Client: An isoleucine lies on a strand of this target, a greasy residue among many charged ones. The protein is a winged helix-turn-helix domain-containing protein from Muribaculaceae, possibly just one domain of it, and the binder is a nanobody.

Target: MATTKVSRNDGEKNGEKNGEKNGEKNGENKVLDIIRKTPDITQPQIAVRTGFSTRKVNRIIASLRENKRIIRVGKTKGGHWEIND

Starting nanobody: QVQLVESGGGLVQAGDSLRLACAASGITFSTANTGWFRQAPGKEREYIARITRRRGSTYYADSVKGRYTISRDNAKNTAYLQMNSLKPEDTANYYCAAVVFNYGGPDGKGTLYWGQGTQVTVSS

Predicted complex (target, then binder):
Amino acid sequence: MATTKVSRNDGEKNGEKNGEKNGEKNGENKVLDIIRKTPDITQPQIAVRTGFSTRKVNRIIASLRENKRIIRVGKTKGGHWEIND
Amino acid sequence: QVQLVESGGGLVQAGDSLRLACAASGITFSTANTGWFRQAPGKEREYIARITRRRGSTYYADSVKGRYTISRDNAKNTAYLQMNSLKPEDTANYYCAAVVFNYGGPDGKGTLYWGQGTQVTVSS
């Protein structure tokens, strides 16, 4: 049985999109990966790319900034995100 | 005073490779995030690549992923952009940029420095 990873092709987790709490960390990583590739992306553009609400994107960005994973450089329109590694 | 001086641009044919250099004075690249941006005529400046200050992690825009490589030589205080498999759509003015982290302001106010740019023209 479990030697290979057969259990992955049915991937349904009831409630994953219904606000399951374990999705928060996955959302942060998704946003961070986008910023790494597109540092001048705006928060509305992140919402479009991810399908997240603007409220969720704003919460994720605030968390990444609070934890100093990203910083803002420059003006809002002409600025970008820098990775603080 | 801080200066970033790009070099290595020029006219090349599609499929060619080109290496850009960005020599810095007045800052130490090992303490700055370093990146490359480009701007084609009539377009907004586009991020291409970044190398981070401490770990030297590299990140790339999707438009150049797999074709461009950013690197840094701290002993020479110089950053490089190796560009392979160039396409006509890569034609642009290429800018080196550095972010010096200043912890004296909210949200990690960094100081952004720009080079004056080096033109890359890729003919078909």

Consultant: That is the target's Ile71, numbering sequentially along each chain, as we also do for the nanobody. Every structure and binding effect here is computed, not measured. The starting design, our current lead, has no dependable modelled position on the target.

Client: What happens with Asp107 to Pro and Leu112 to Glu, both in CDR3?

Consultant: Predicted binding stays about level. Neither design docks convincingly, so there are no contacts to compare, and the edits are dropped.

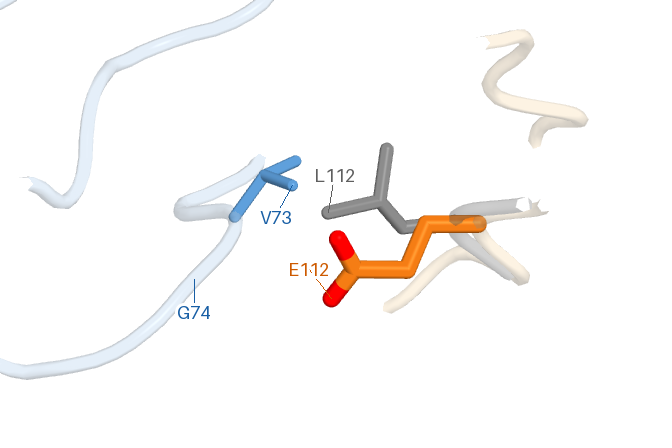
Leu112 to Glu near target Val73 and Gly74, with the old side chain gray, the new one orange and target residues blue. Throughout, dashed lines are the polar contacts of just the one model drawn; the text follows the consensus of the predictions, so the two can differ.

Client: And Arg54 to Thr in CDR2, with Phe101 to Leu in CDR3?

Consultant: This variant is predicted to weaken binding. It removes a positive charge and an aromatic ring together, and with the placement still uncertain, neither can be singled out.

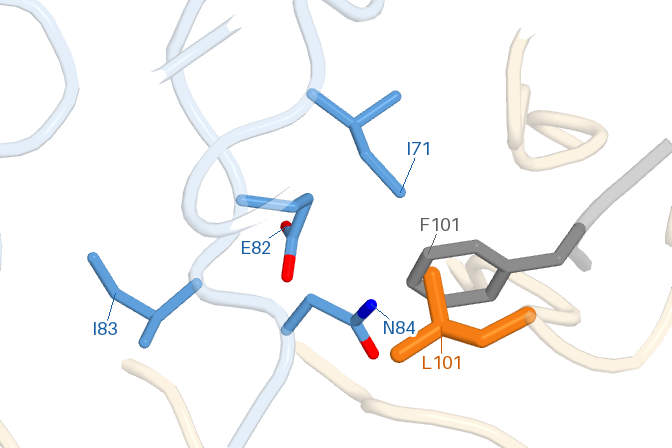
Phe101 to Leu, with target Ile71, Glu82, Ile83 and Asn84.

Client: What about Tyr59 to Gln in CDR2, with Phe101 to Val?

Consultant: The pair is predicted to weaken binding. Two aromatic rings give way to smaller groups, but no trustworthy complex shows which loss matters.

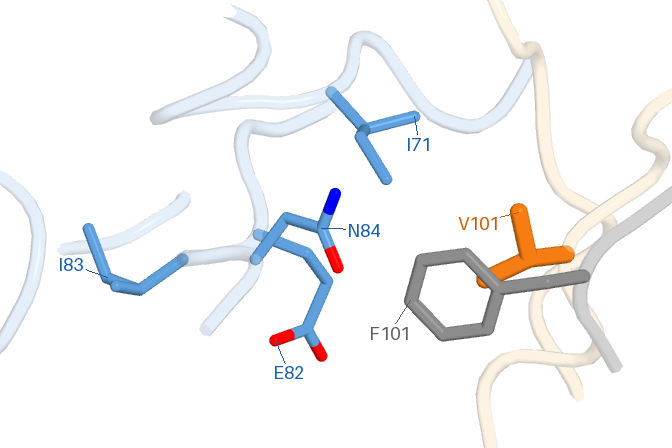
Phe101 to Val beside target Ile71, Glu82, Ile83 and Asn84.

Client: How does Arg50 to Ile fare alone, in CDR2?

Consultant: It is predicted to weaken binding. Isoleucine lacks arginine's charge and side-chain hydrogen bonds, though no reliable contacts confirm that as the cause.

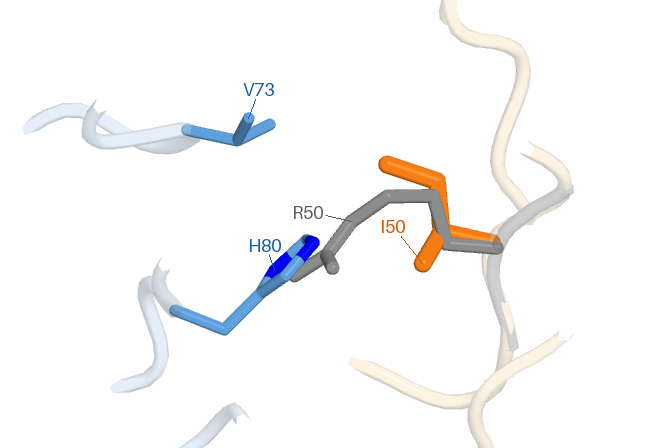
Arg50 to Ile, with target Val73 and His80.

Client: And Arg50 to Leu?

Consultant: Leucine, too, is predicted to weaken binding, again without a settled pose. Two differently branched hydrophobes fall short, which suggests this position prefers something long and polar. The starting design remains the current lead.

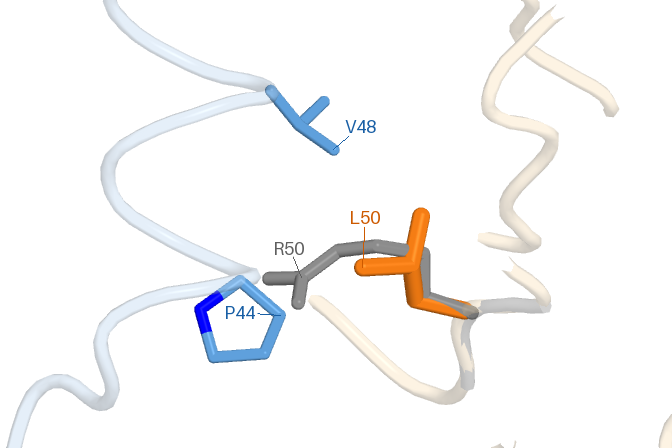
Arg50 to Leu, with target Pro44 and Val48.

Client: What does Lys109 to Glu do in CDR3?

Consultant: The charge reversal is predicted to strengthen binding, and a credible complex emerges. Glu109 forms a salt bridge with target Arg65, rests against Ile71 and hydrogen-bonds to the backbone of target Arg72, including a bond from its own backbone. A lysine would plausibly be repelled by those arginines. This variant becomes the current lead.

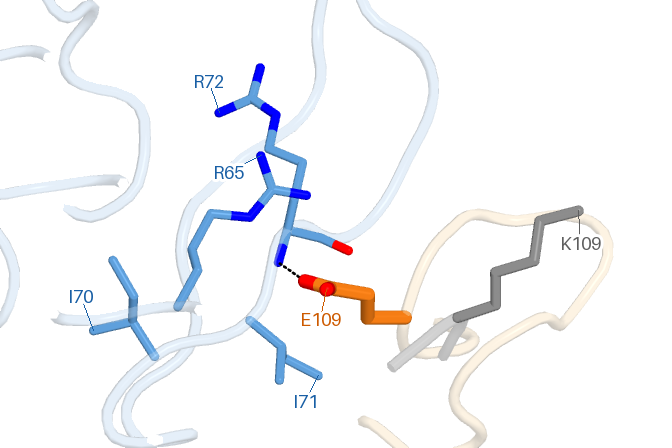
Lys109 to Glu among target Arg65, Ile70, Ile71 and Arg72.

Client: On that design, what about Arg54 to Thr with Tyr59 to Ala?

Consultant: Together they are predicted to weaken binding sharply. In the current lead, Arg54 lies against the target's last residue, Asp85, while Tyr59 hydrogen-bonds to target Arg36 and Asp85 and leans on Arg36. With both shortened, the pose becomes unreliable. Lost reach toward those residues is a likely reason, but the two edits cannot be separated.

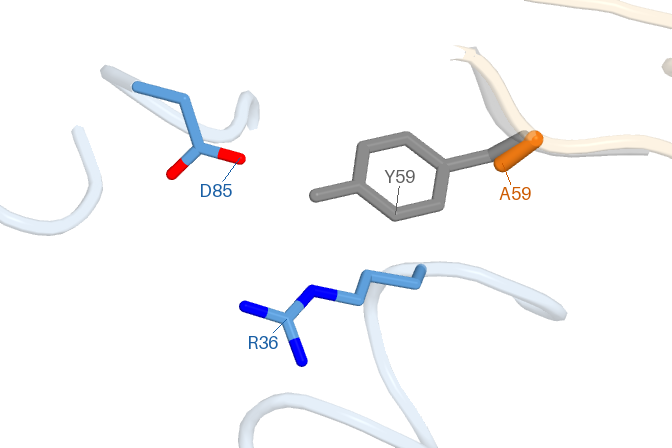
Tyr59 to Ala, overlaid on the earlier pose, with target Arg36 and Asp85.

Client: And Gly108 to Gln in CDR3?

Consultant: Expected binding is essentially unchanged. Glycine only grazes target Arg72, whereas glutamine settles against target Lys68. There seems to be room for a neutral side chain, but no reward, so glycine stays.

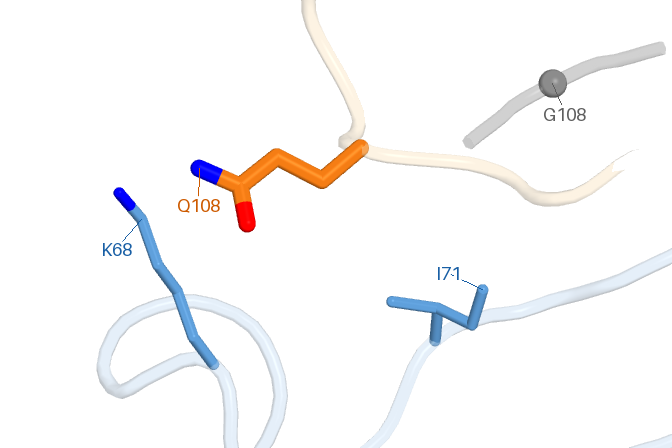
Gly108 to Gln near target Lys68 and Ile71.

Client: What does Phe101 to Leu do by itself?

Consultant: It is predicted to weaken binding. The phenylalanine ring rests against target Ile71, Glu82 and Asn84, and with leucine the complex is no longer well defined. Leucine is still hydrophobic, so the ring's breadth and flatness probably matter. That also fits the earlier pairs containing Leu101 or Val101.

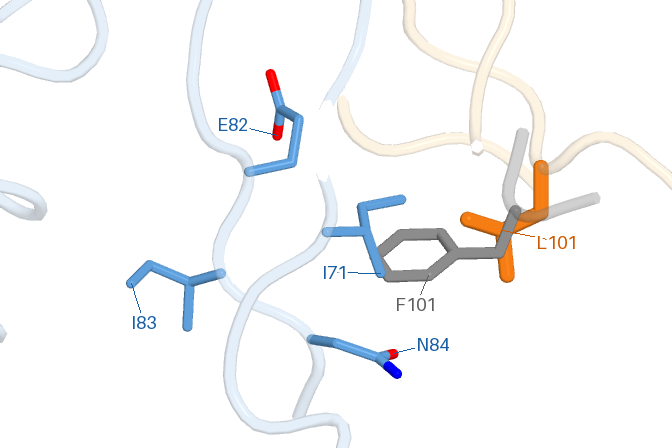
Phe101 to Leu, facing target Ile71, Glu82, Ile83 and Asn84.

Client: How about Arg54 to Lys?

Consultant: The predictions show little difference in binding. Lysine only brushes target Asp85, where arginine sits snugly, and binder Arg50 loses contact with target Pro39. Keeping a positive charge near the acidic terminus may be enough. The current lead stands.

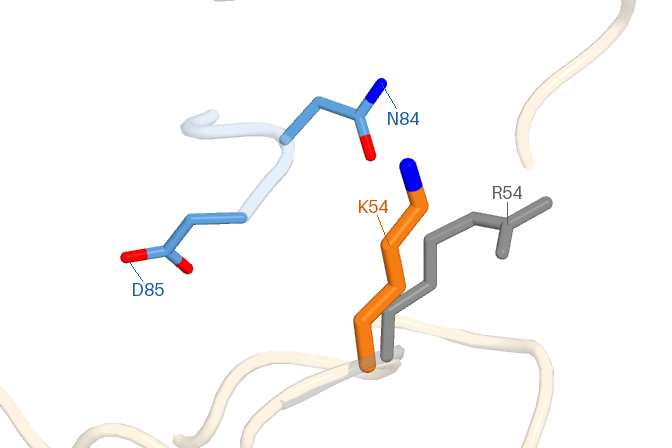
Arg54 to Lys beside target Asn84 and Asp85.

Client: And Ser57 to Arg, also in CDR2?

Consultant: Modelled binding holds about steady. Arginine turns serine's glancing contact with target Asp85 into a fuller one. However, binder Arg50 leaves target Glu82, and binder Asp107 loses a backbone hydrogen bond with target Gly74. Gains and losses may cancel, and the edit is not kept.

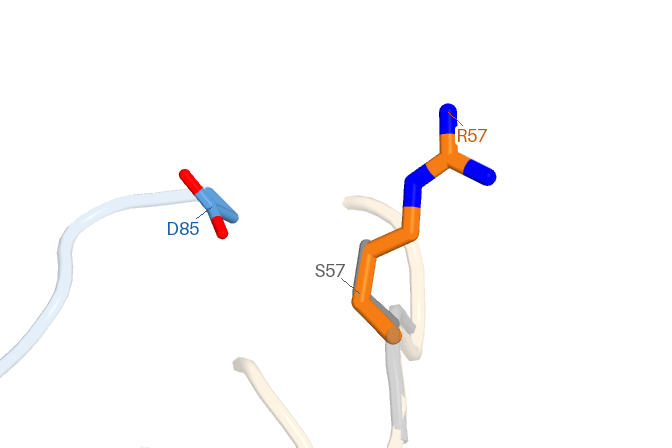
Ser57 to Arg, with target Asp85.

Client: What comes of Gly110 to Thr in CDR3?

Consultant: It is predicted to weaken binding severely. Glycine skims target Ile71, Arg72 and Val73, and with threonine no convincing pose remains. A branched side chain probably crowds the target's strand or restricts the loop's shape. Light contact need not mean spare room.

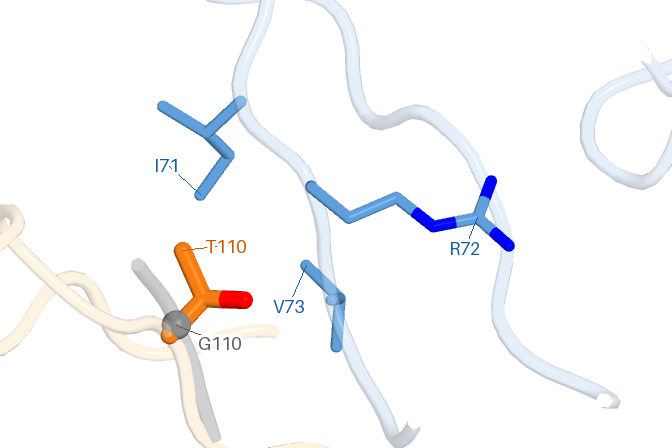
Gly110 to Thr, overlaid on the earlier pose, along target Ile71, Arg72 and Val73.

Client: And Tyr103 to Leu with Leu112 to Met, both in CDR3?

Consultant: This combination is predicted to strengthen binding. Leu103 keeps tyrosine's contacts with target Lys68 and Ile71, while Met112 nestles against target Val73 and His80, which leucine hardly reaches. Binder Val99 now meets target Val73, Gly105 gains a backbone hydrogen bond to target Lys68, and Gly110 pairs backbones with target Arg72. In exchange, binder Arg50 leaves target Pro39 and Glu82, and the backbone bond from Asp107 to target Gly74 goes.

A smaller residue at 103 and a more flexible one at 112 may let the loop sit closer, though neither edit can take the credit alone. Both enter the current lead.

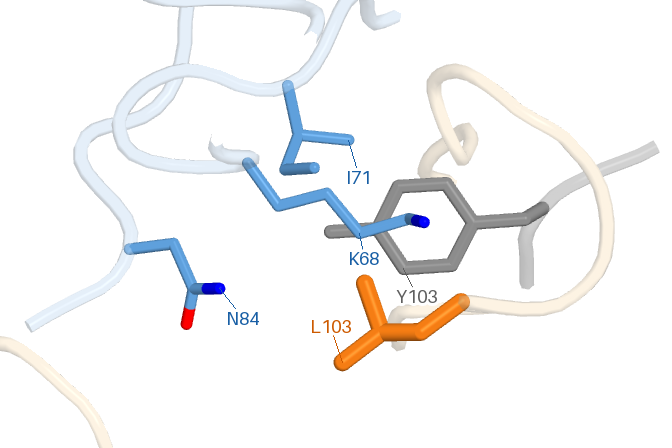
Tyr103 to Leu, with target Lys68, Ile71 and Asn84.

Client: What about Asp107 to Tyr?

Consultant: Tyrosine is predicted to strengthen binding. Aspartate touches only target Arg65, while the ring lies against both Arg65 and Glu66 on a helix. It probably covers their long side chains better, and it removes a negative charge near Glu66. Binder Arg50 regains target Pro39, although Tyr59 loses its hydrogen bond to target Asp85 and Met112 slips off target Val73. The current lead now carries Tyr107.

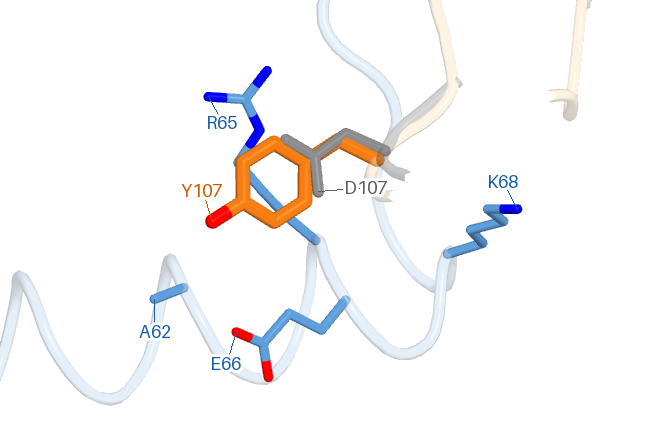
Asp107 to Tyr beside target Ala62, Arg65, Glu66 and Lys68.

Client: And Gly108 to Glu?

Consultant: That is predicted to weaken binding by a wide margin. Glycine lightly touches target Lys68 and Ile71, but glutamate finds no lasting partner. Binder Leu103 and Gly105 lose their backbone hydrogen bonds to target Lys68, and Leu103 leaves Ile71. Binder Lys65 also approaches the like-charged target Lys37. A salt bridge from Arg50 to target Glu82 and a restored bond from Tyr59 to target Asp85 do not compensate.

Since glutamine is tolerated in an earlier design, size alone is an unlikely explanation. The charge, or the loop's changed neighbours, may be responsible.

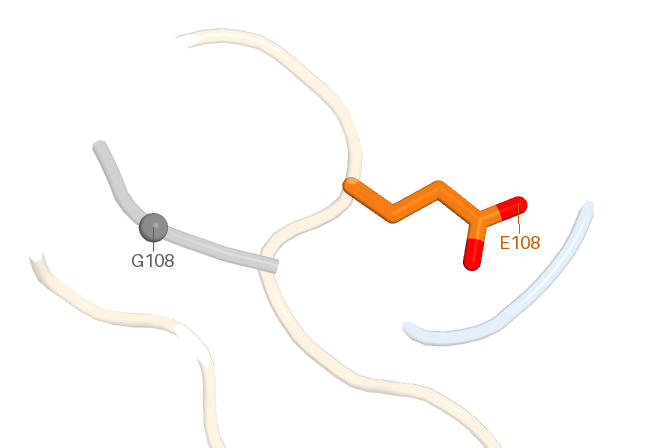
Gly108 to Glu, with no target residue close enough to be drawn.

Client: What happens with Arg50 to Lys and Leu103 to Ser?

Consultant: The variant is predicted to weaken binding greatly, and its placement is uncertain. In the current lead, Arg50 hydrogen-bonds to the backbone of target Arg36 and rests on Pro39, while Leu103 lies against target Lys68 and Ile71. Lysine offers fewer hydrogen-bonding options, and serine gives up hydrophobic bulk. Either could account for the drop.

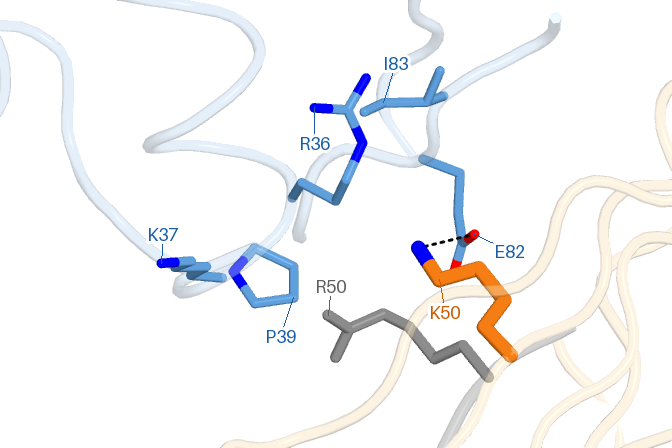
Arg50 to Lys, with target Arg36, Lys37, Pro39, Glu82 and Ile83.

Client: And Val99 to Gln with Phe101 to Asn, both in CDR3?

Consultant: These edits are predicted to weaken binding heavily. Val99 sits against target Val73 and Glu82, and Phe101 against target Ile71, Glu82 and Asn84. With polar amides in their places, no dependable complex forms. Losing hydrophobic cover over the strands is the likely cause, though each edit's share is unknown.

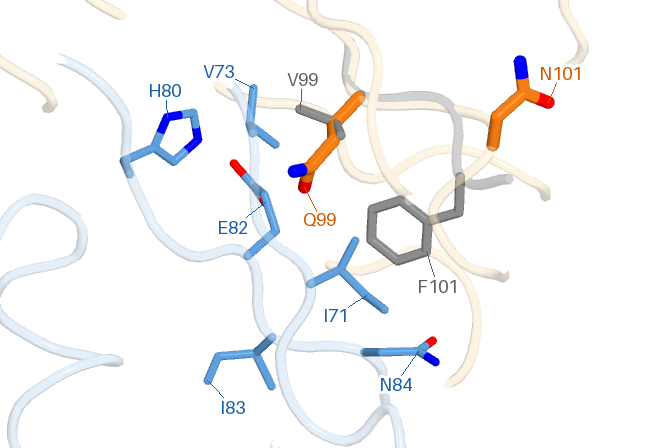
Phe101 to Asn and Val99 to Gln, overlaid on the earlier pose, with target Ile71, Val73, His80, Glu82, Ile83 and Asn84.

Client: Which design comes out best overall?

Consultant: The one carrying Tyr103 to Leu, Asp107 to Tyr, Lys109 to Glu and Leu112 to Met, all in CDR3. It is predicted to bind far more strongly than the start, with moderate confidence in its interface.

Final nanobody: QVQLVESGGGLVQAGDSLRLACAASGITFSTANTGWFRQAPGKEREYIARITRRRGSTYYADSVKGRYTISRDNAKNTAYLQMNSLKPEDTANYYCAAVVFNLGGPYGEGTMYWGQGTQVTVSS

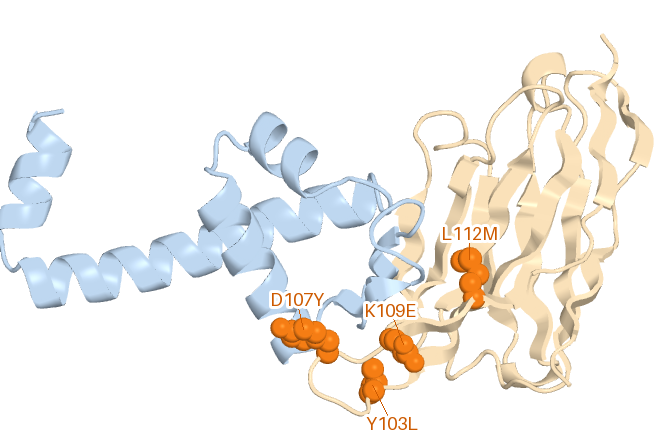
The whole final complex, with the target pale blue, the nanobody pale orange and the side chains that differ from the start as orange spheres.

Client: So what does this target want from a binder?

Consultant: The predictions favor hydrophobic cover from CDR3 around the target's Ile71, Val73 and His80. That means an aromatic ring at binder position 101, supported by Val99, Leu103 and Met112. They also favor Tyr107 against the target's helix, and glycine at 110, whose backbone pairs with target Arg72. Glutamate is preferred to lysine at 109, although its initial contacts are not evident in the final model.

The rest of the modelled interface is largely polar. Binder Arg50 and Tyr59 hydrogen-bond to target Arg36, Asn33 and framework Tyr47 to target Glu82, Arg53 to target Asn84, and Thr52 and Arg55 to target Asp85. Either arginine or lysine serves at 54.

The predictions argue against aliphatic replacements for Arg50, a smaller residue at 101, glutamate at 108 and threonine at 110. With less certainty, since the evidence comes from paired edits, they also discourage shortening 54 and 59 or putting polar residues such as glutamine at 99 and serine at 103.